Engineer: The target is a head-tail joining protein from Halomonas, possibly just one domain of it. What does the site look like?

Analyst: It spans a helical stretch near the N-terminus, several strands and nearby loops, mixing hydrophobic and charged side chains.

Engineer: Here is the target: MSFSDLSDRLDEAVMEHLADTQSGTYTPATGDPVTLPVIVERDVERTVGGYQGTVVERRTELSVLLADLPDAKRGETITVGSDTWVLETPLANDGRWITWKVKPERP

The starting binder is this nanobody: EVQLVESGGGLVQAGGSLRLFCAASGFTISDYLVAWLRQAPGKRREWVALIRRNGSTKYADSVKDRFTISRDNAKNTVSLQMNSLKPEDTAIYFCARFSYGYGVLWGQGTQVTVSS

Modelled complex:
């Protein structure tokens, strides 16, 4: 059994039991909007490194399958329910999932 | 070096208890979802329990009310308290960390054997 197979099983189990996926609408700079599953983790903390020690950053993270949204760019938006999120910084990409740091669109 | 190391496995009589530990090195364990999984001989690996970044927990039906997952941020560990053990709980137990886009990191596993 390959390493990829183990990763898929864990991801599958996590998705099955988390039930946290929401429907989002991605609005590209050009072209038509796209509806896709998204995961939004609000106000999460993550440890980031620095020369003077460990810093905890509080942020909102938005994750999608890379296959659903391979070409998203900084400044584009994804609307989930009544919230519109601006894609700010790609944080992580493992070839299956991509996670963005996002900020709310100004009121 | 980034790794997870499981410990606390062993031989225990049915009805007994055992506590497993999952120690993280090179990263902050609370930045990730951490799960325990197990694999019995000749069987597929199955999910047992998880603890999310926000501290909420979830359990497989087969272990619900018998197992408790918890996290100790000061020690950078996650643990699995296993009570009322049955021979069916015999397996290699693995911990794994997960966050979307950050891949999966697995420990090496620890053997739990429950004798009748």
């Amino acid at each position: 059994m390959s390493f990829s197979d183990l990763s898929d099983r864990l991801d599958e189990a996590v998705m099955e039991h988390l039930a946290d996926t929401q429907s989002g609408t991605y609005t590209p700079a050009t072209g038509d909007p796209v509806t896709l599953p998204v995961i939004v983790e609000r106000d999460v903390e993550r440890t980031v490194g620095g020369y003077q020690g460990t810093v905890v950053e509080r942020r909102t993270e938005l994750s999608v399958l890379l296959a659903d949204l391979p070409d998203a760019k900084r400044g584009e938006t994804i609307t989930v329910g009544s919230d519109t999120w601006v894609l700010e910084t790609p944080l992580a990409n493992d070839g299956r999932w991509i996670t963005w740091k996002v900020k709310p669109e100004r009121p | 070096e980034v790794q997870l190391v499981e410990s606390g496995g062993g031989l225990v009589q049915a009805g007994g208890s055992l506590r497993l530990f999952c120690a993280a090195s090179g990263f902050t364990i609370s930045d990730y979802l951490v799960a325990w999984l197990r694999q019995a001989p000749g069987k597929r690996r199955e999910w047992v329990a998880l603890i999310r970044r926000n501290g909420s927990t979830k359990y497989a039906d087969s272990v619900k009310d018998r197992f408790t997952i918890s996290r100790d941020n000061a020690k950078n560990t996650v643990s699995l308290q296993m009570n009322s053990l049955k021979p069916e709980d015999t397996a290699i137990y693995f911990c794994a960390r997960f966050s979307y886009g950050y891949g999966v990191l697995w420990g090496q596993g620890t053997q739990v054997t429950v004798s009748s």

Analyst: Numbering runs sequentially along each chain, with no antibody scheme. All structures and binding effects here are computed, and only experiments could confirm them.

Engineer: The first round makes Y100T and Y102I in the binder's CDR3. What happens?

Analyst: Predicted binding is much weaker. Y100 lies against the target's M15, I39, S63 and W97, while Y102 hydrogen-bonds to target R46 and touches A92. With both rings gone, the binder has no reliable placement, though the blame can't be divided.

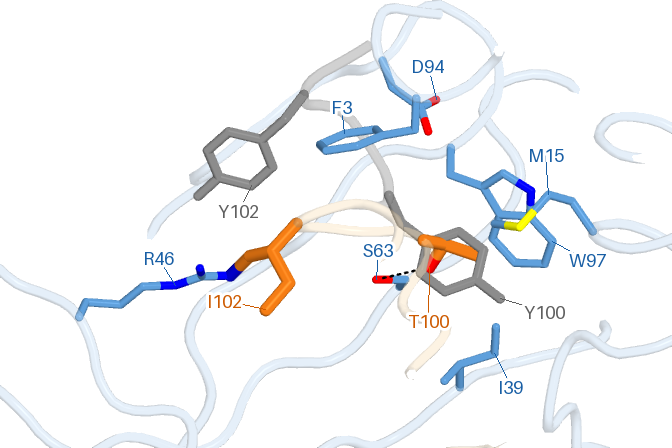
Y100T and Y102I near target M15, I39, R46 and W97, with old side chains gray, new ones orange and target residues blue. These views use one predicted model apiece and draw its polar contacts as dashes; some don't hold up in repeat predictions, and the text doesn't count them.

Engineer: And Y100I alone?

Analyst: It is predicted to bind far more weakly, with no dependable pose. Hydrophobicity is evidently not enough. Isoleucine branches close to the backbone, which may suit this loop poorly.

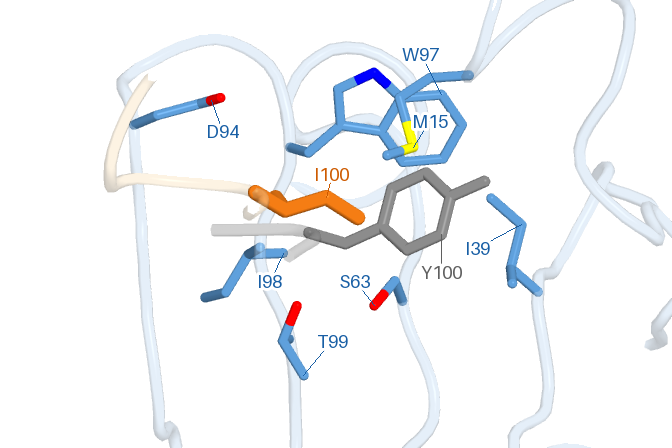
Y100I beside target M15, I39, S63 and W97.

Engineer: What about R53T in CDR2, with Y100G and Y102E?

Analyst: That is expected to be a much weaker binder. Both tyrosines go, along with the arginine that forms salt bridges to target E41 and E61. The resulting complex is too uncertain to interpret.

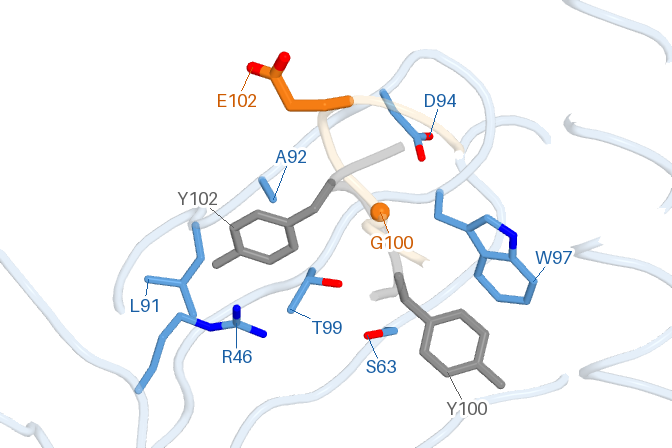
Y100G and Y102E, overlaid on the earlier pose, near target R46, S63, A92 and W97.

Engineer: Next is L33W in CDR1, with Y102T.

Analyst: Predicted binding is weaker. L33 rests on target V14 and L18, whereas tryptophan reaches A19 and hydrogen-bonds to E41. Threonine at 102 only grazes the target and loses the R46 bond. The binder shifts, and its T28 and D31 lose hydrogen bonds to target T47, so the losses seem to outweigh the gains.

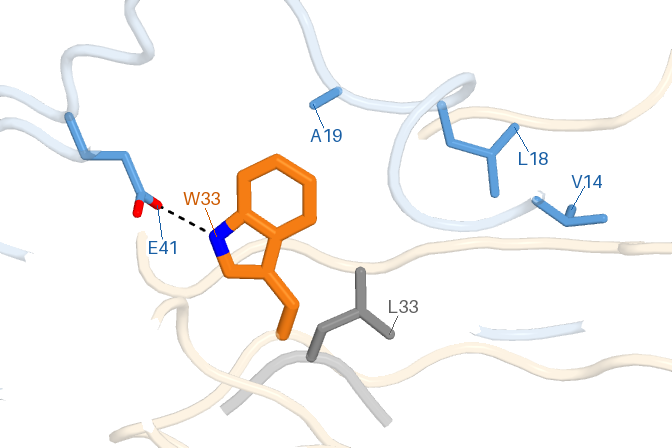
L33W among target V14, L18, A19 and E41.

Engineer: How do R52I, F98Y and Y102T fare together?

Analyst: They make a far poorer predicted binder, with no settled position. In the starting design, R52 contacts target L18 and F98 contacts V14. Either mutation could matter, as could losing Y102 again.

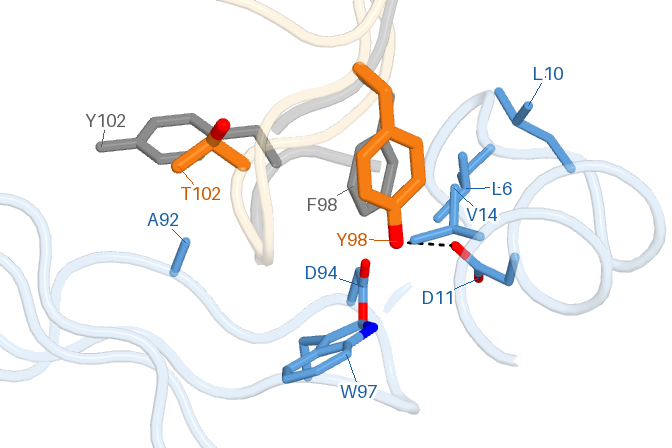
F98Y and Y102T near target L10, V14, A92 and D94.

Engineer: What does Y102G do by itself?

Analyst: Predicted binding is much weaker, and the docking becomes unreliable. This isolates the tyrosine. Glycine offers neither a ring to lay against target R46 and A92 nor a hydroxyl for hydrogen bonding, and it may also loosen the loop.

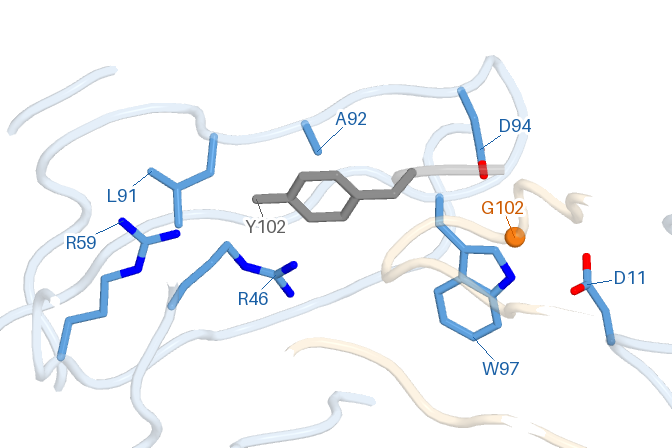
Y102G, overlaid on the earlier pose, near target R46, R59 and A92.

Engineer: Then F98G with V104P, both in CDR3?

Analyst: The pair is predicted to bind far more weakly, without a trustworthy pose. F98 and V104 cover V14 and L10 on the target's helix. Removing the ring and constraining the backbone could each disturb that nonpolar contact.

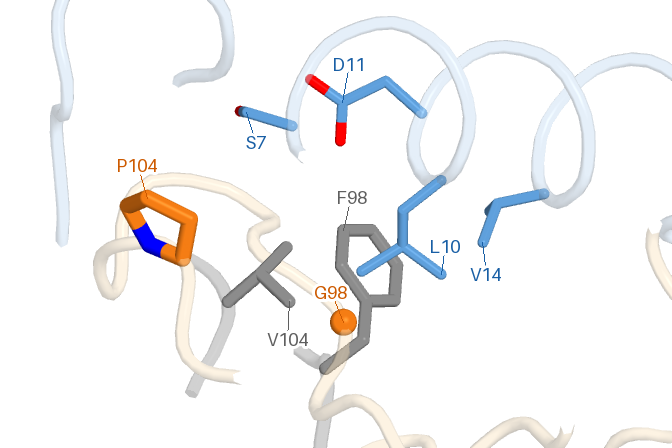
F98G and V104P facing target S7, L10, D11 and V14.

Engineer: And G101K, in the same loop?

Analyst: It is a much poorer predicted binder, with no clear placement. The backbone of G101 hydrogen-bonds to target N93 and D94. Lysine might seem a good partner for that aspartate, but the close approach probably depends on glycine's small size or flexibility.

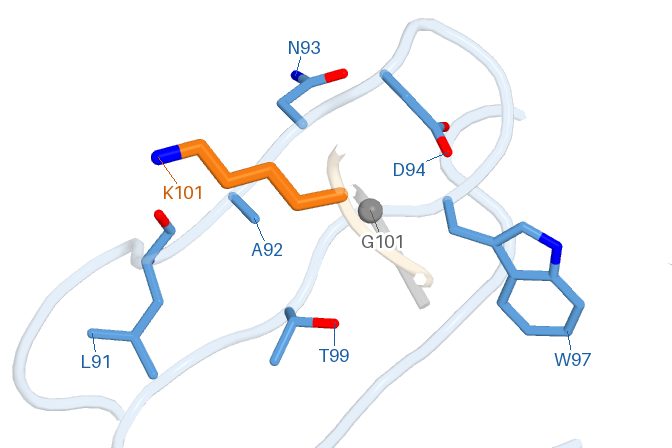
G101K, overlaid on the earlier pose, beside target A92, N93 and D94.

Engineer: What comes of Y100W?

Analyst: Predicted binding is about the same. Tryptophan keeps the tyrosine's packing and its backbone bond to target T99, and also reaches target V14. The extra bulk fits without an evident benefit, so the starting sequence remains the best design so far.

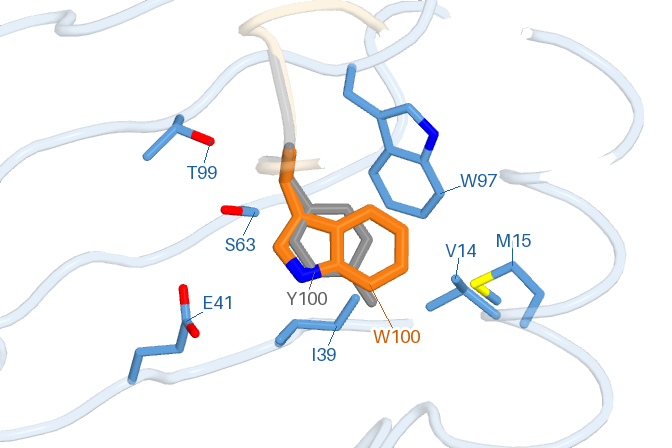
Y100W among target V14, M15, I39, S63 and W97.

Engineer: How about G101Q?

Analyst: Expect a much weaker binder, with no convincing pose. Neutral glutamine fares like lysine, suggesting that the trouble beside target N93 and D94 is the added side chain, whatever its charge.

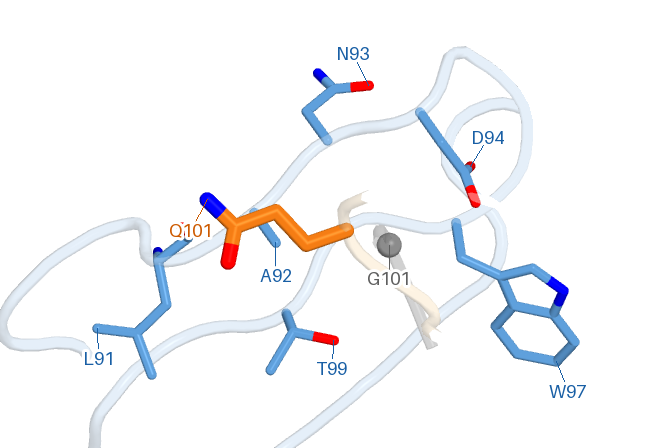
G101Q, overlaid on the earlier pose, beside target N93, D94 and W97.

Engineer: Now K58H, R97L and G101F together.

Analyst: Predicted binding is far weaker, and the arrangement is uncertain. The binder's K58 normally hydrogen-bonds to the backbone of target H17, while its R97 has no lasting contact. Replacing G101 could be enough to explain this, but it isn't isolated here.

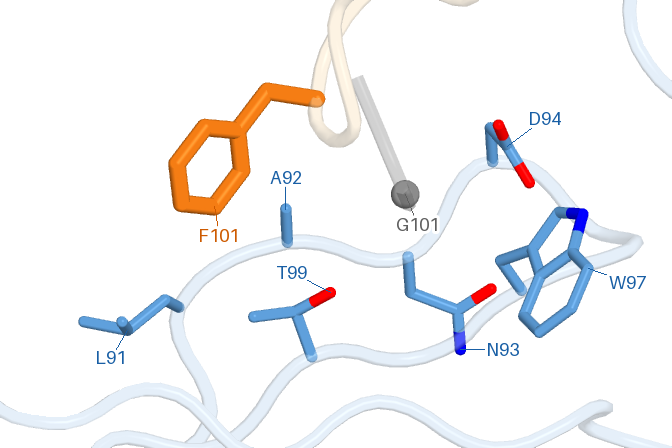
G101F, overlaid on the earlier pose, near target A92, N93 and D94.

Engineer: What about D31I and Y32I in CDR1, plus F98W?

Analyst: This variant is predicted to bind more weakly. W98 spreads from target V14 onto D11, L18 and W97. However, I31 loses the aspartate's hydrogen bonds to target R46 and T47, and I32 drops a faint touch on R46. The binder's T28 also lets go of T47, so a loosened CDR1 is a plausible cause.

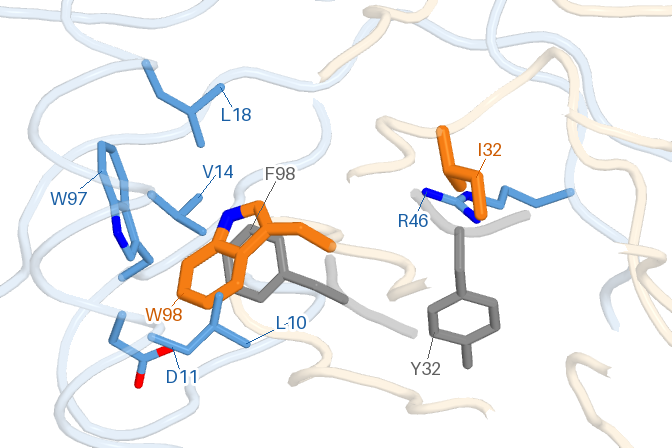
F98W and Y32I near target D11, V14, L18, R46 and W97.

Engineer: And Y100P?

Analyst: Predicted binding is stronger, making this the best design so far. Proline gives up target M15 and I39 but keeps S63, W97 and the backbone bond to T99. The binder's R53 gains a bond to the backbone of target E45. Since the packing shrinks, the benefit may come from proline holding the loop in a suitable shape.

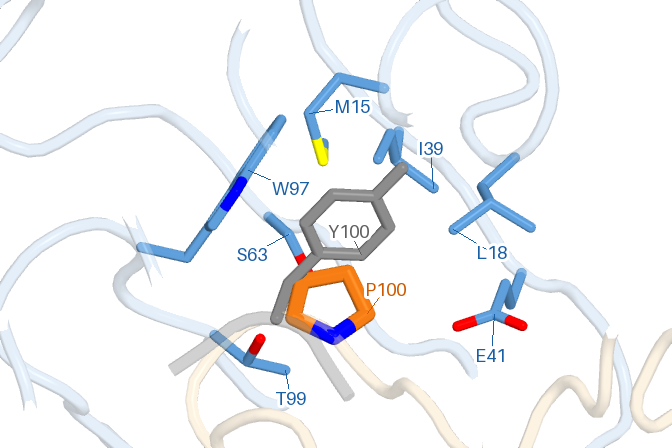
Y100P near target M15, I39, S63, W97 and T99.

Engineer: With P100 kept, what do R53K, Y102S and V104I do?

Analyst: They give a far poorer predicted binder that can't be placed reliably. Lysine preserves the charge facing target E41 and E61, and isoleucine alters a marginal contact with L10. Serine removes the ring against target R46, my main suspect given Y102G.

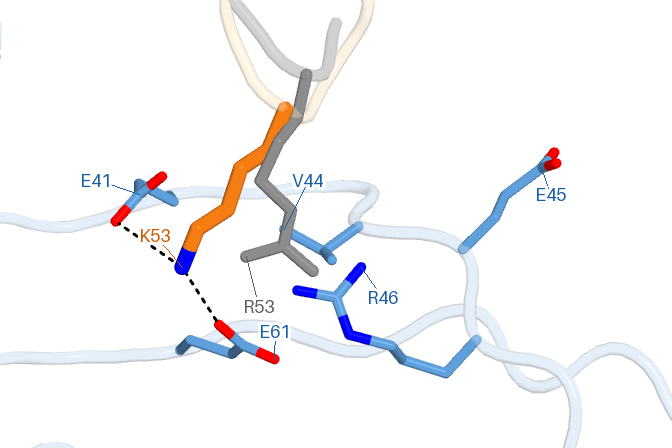
R53K near target E41, V44, E45, R46 and E61.

Engineer: Next come T28M, G101H and G103R.

Analyst: Predicted binding is much weaker. H101 hydrogen-bonds to target D94 and T99, and R103 forms a salt bridge with D8. But the binder moves, both glycines' backbone bonds disappear, M28 loses target T47, and the binder's D31 releases R46. The new contacts apparently can't make up for the old arrangement.

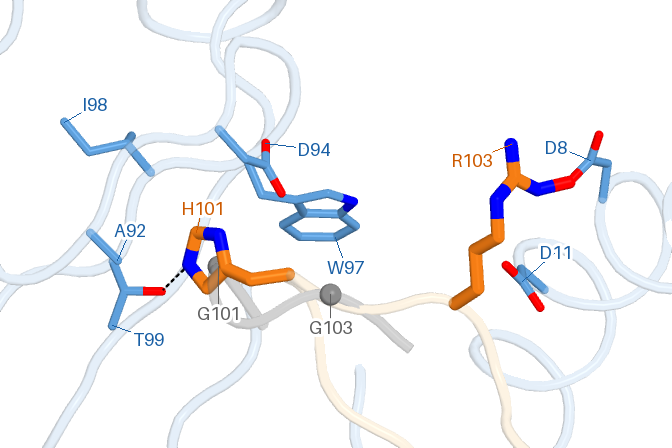
G101H and G103R near target D8, D94, W97 and T99.

Engineer: What about F27M, D31S and F98W?

Analyst: That combination is expected to be a stronger binder, and all three are carried forward. F98 now touches target M15, and tryptophan extends this to E12, E16, A19 and I39, hydrogen-bonding to E12. S31 keeps the backbone bond to target R46 and bonds to the backbone of E45, while M27 only brushes T47. The binder's T28 switches from target T47 to E45, and its R53 loses the E41 salt bridge. F98W also appeared in a weaker predicted binder, so its companions seem to matter.

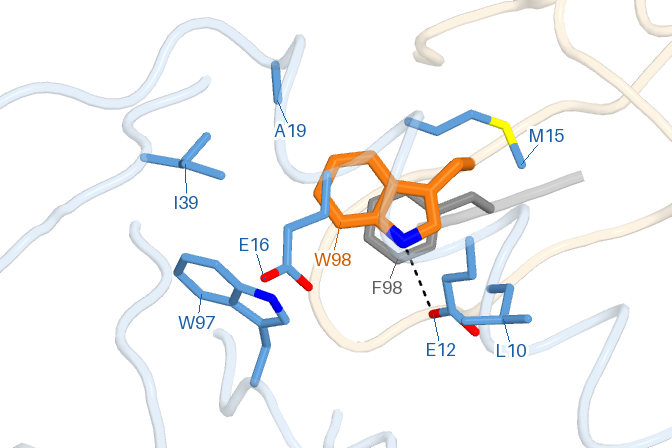
F98W among target E12, M15, E16, A19 and I39.

Engineer: On that design, what do Y32W and R53E give?

Analyst: It is predicted to bind more tightly and becomes the best design so far. W32 lies against target R46, which tyrosine hardly reached, and a broad aromatic face suits arginine. E53 still contacts target E41 and V44, but loses bonds to the R42 and D43 backbone and brings like charges together at E41. The binder's G101 loses some backbone bonds too. Tryptophan is the easier explanation, though neither mutation is isolated.

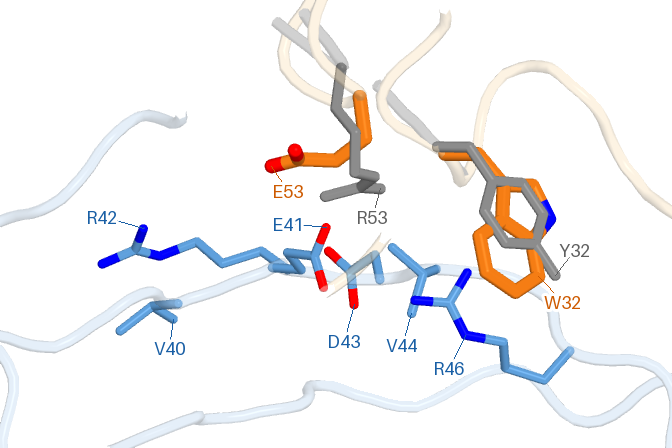
Y32W and R53E near target E41, R42, D43, V44 and R46.

Engineer: And R52P, E53S and P100Q?

Analyst: Predicted binding is far weaker. P52 loses arginine's bond to the backbone of target L18 and its contact with A19. S53 hydrogen-bonds to target E41, and Q100 retains proline's contacts. Yet the binder's G101 releases target D94, and its Y102 slips off R46. Moving a proline out of one loop and adding one to another may unsettle both.

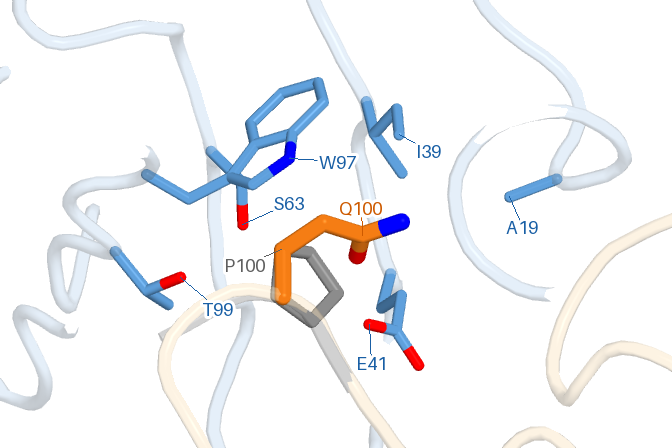
P100Q beside target I39, S63, W97 and T99.

Engineer: Which design is best overall?

Analyst: The one carrying F27M, D31S, Y32W, R53E, F98W and Y100P. It is predicted to bind far more tightly than the start, with a confidently modelled interface: EVQLVESGGGLVQAGGSLRLFCAASGMTISSWLVAWLRQAPGKRREWVALIRENGSTKYADSVKDRFTISRDNAKNTVSLQMNSLKPEDTAIYFCARWSPGYGVLWGQGTQVTVSS

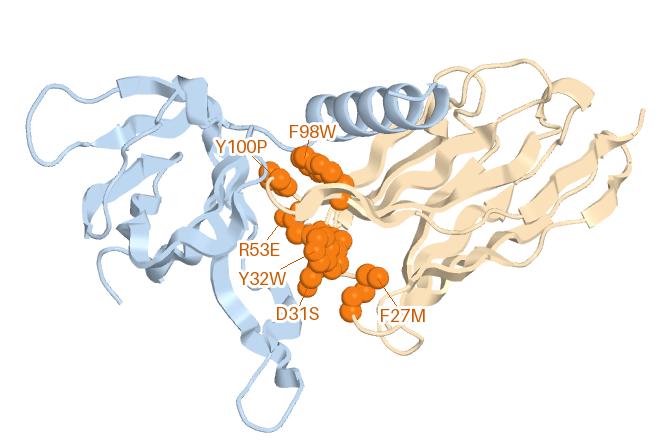
The final complex, with the target pale blue, the binder pale orange and side chains that differ from the start as orange spheres.

Engineer: So what does this target want from a binder?

Analyst: The predictions favor a CDR3 with proline at 100 against target I39, S63 and W97, glycine at 101 beside D94, and tyrosine at 102 against R46, hydrogen-bonding to R59 and E61. Single mutations support those choices best.

With less certainty, they favor tryptophan at binder position 98 over target M15, small polar residues at 28 and 31 along target E45, and tryptophan at 32 against R46. The binder's R52 holds the target's L18 backbone, while its framework W47 covers target V14 and L18 and its R45 pairs with D8 and D11. Binder position 53 need not stay positive.

They disfavor isoleucine at 100, replacing G101, removing the ring at 102, and gaining contacts at the cost of CDR1's hydrogen bonds to the target strand.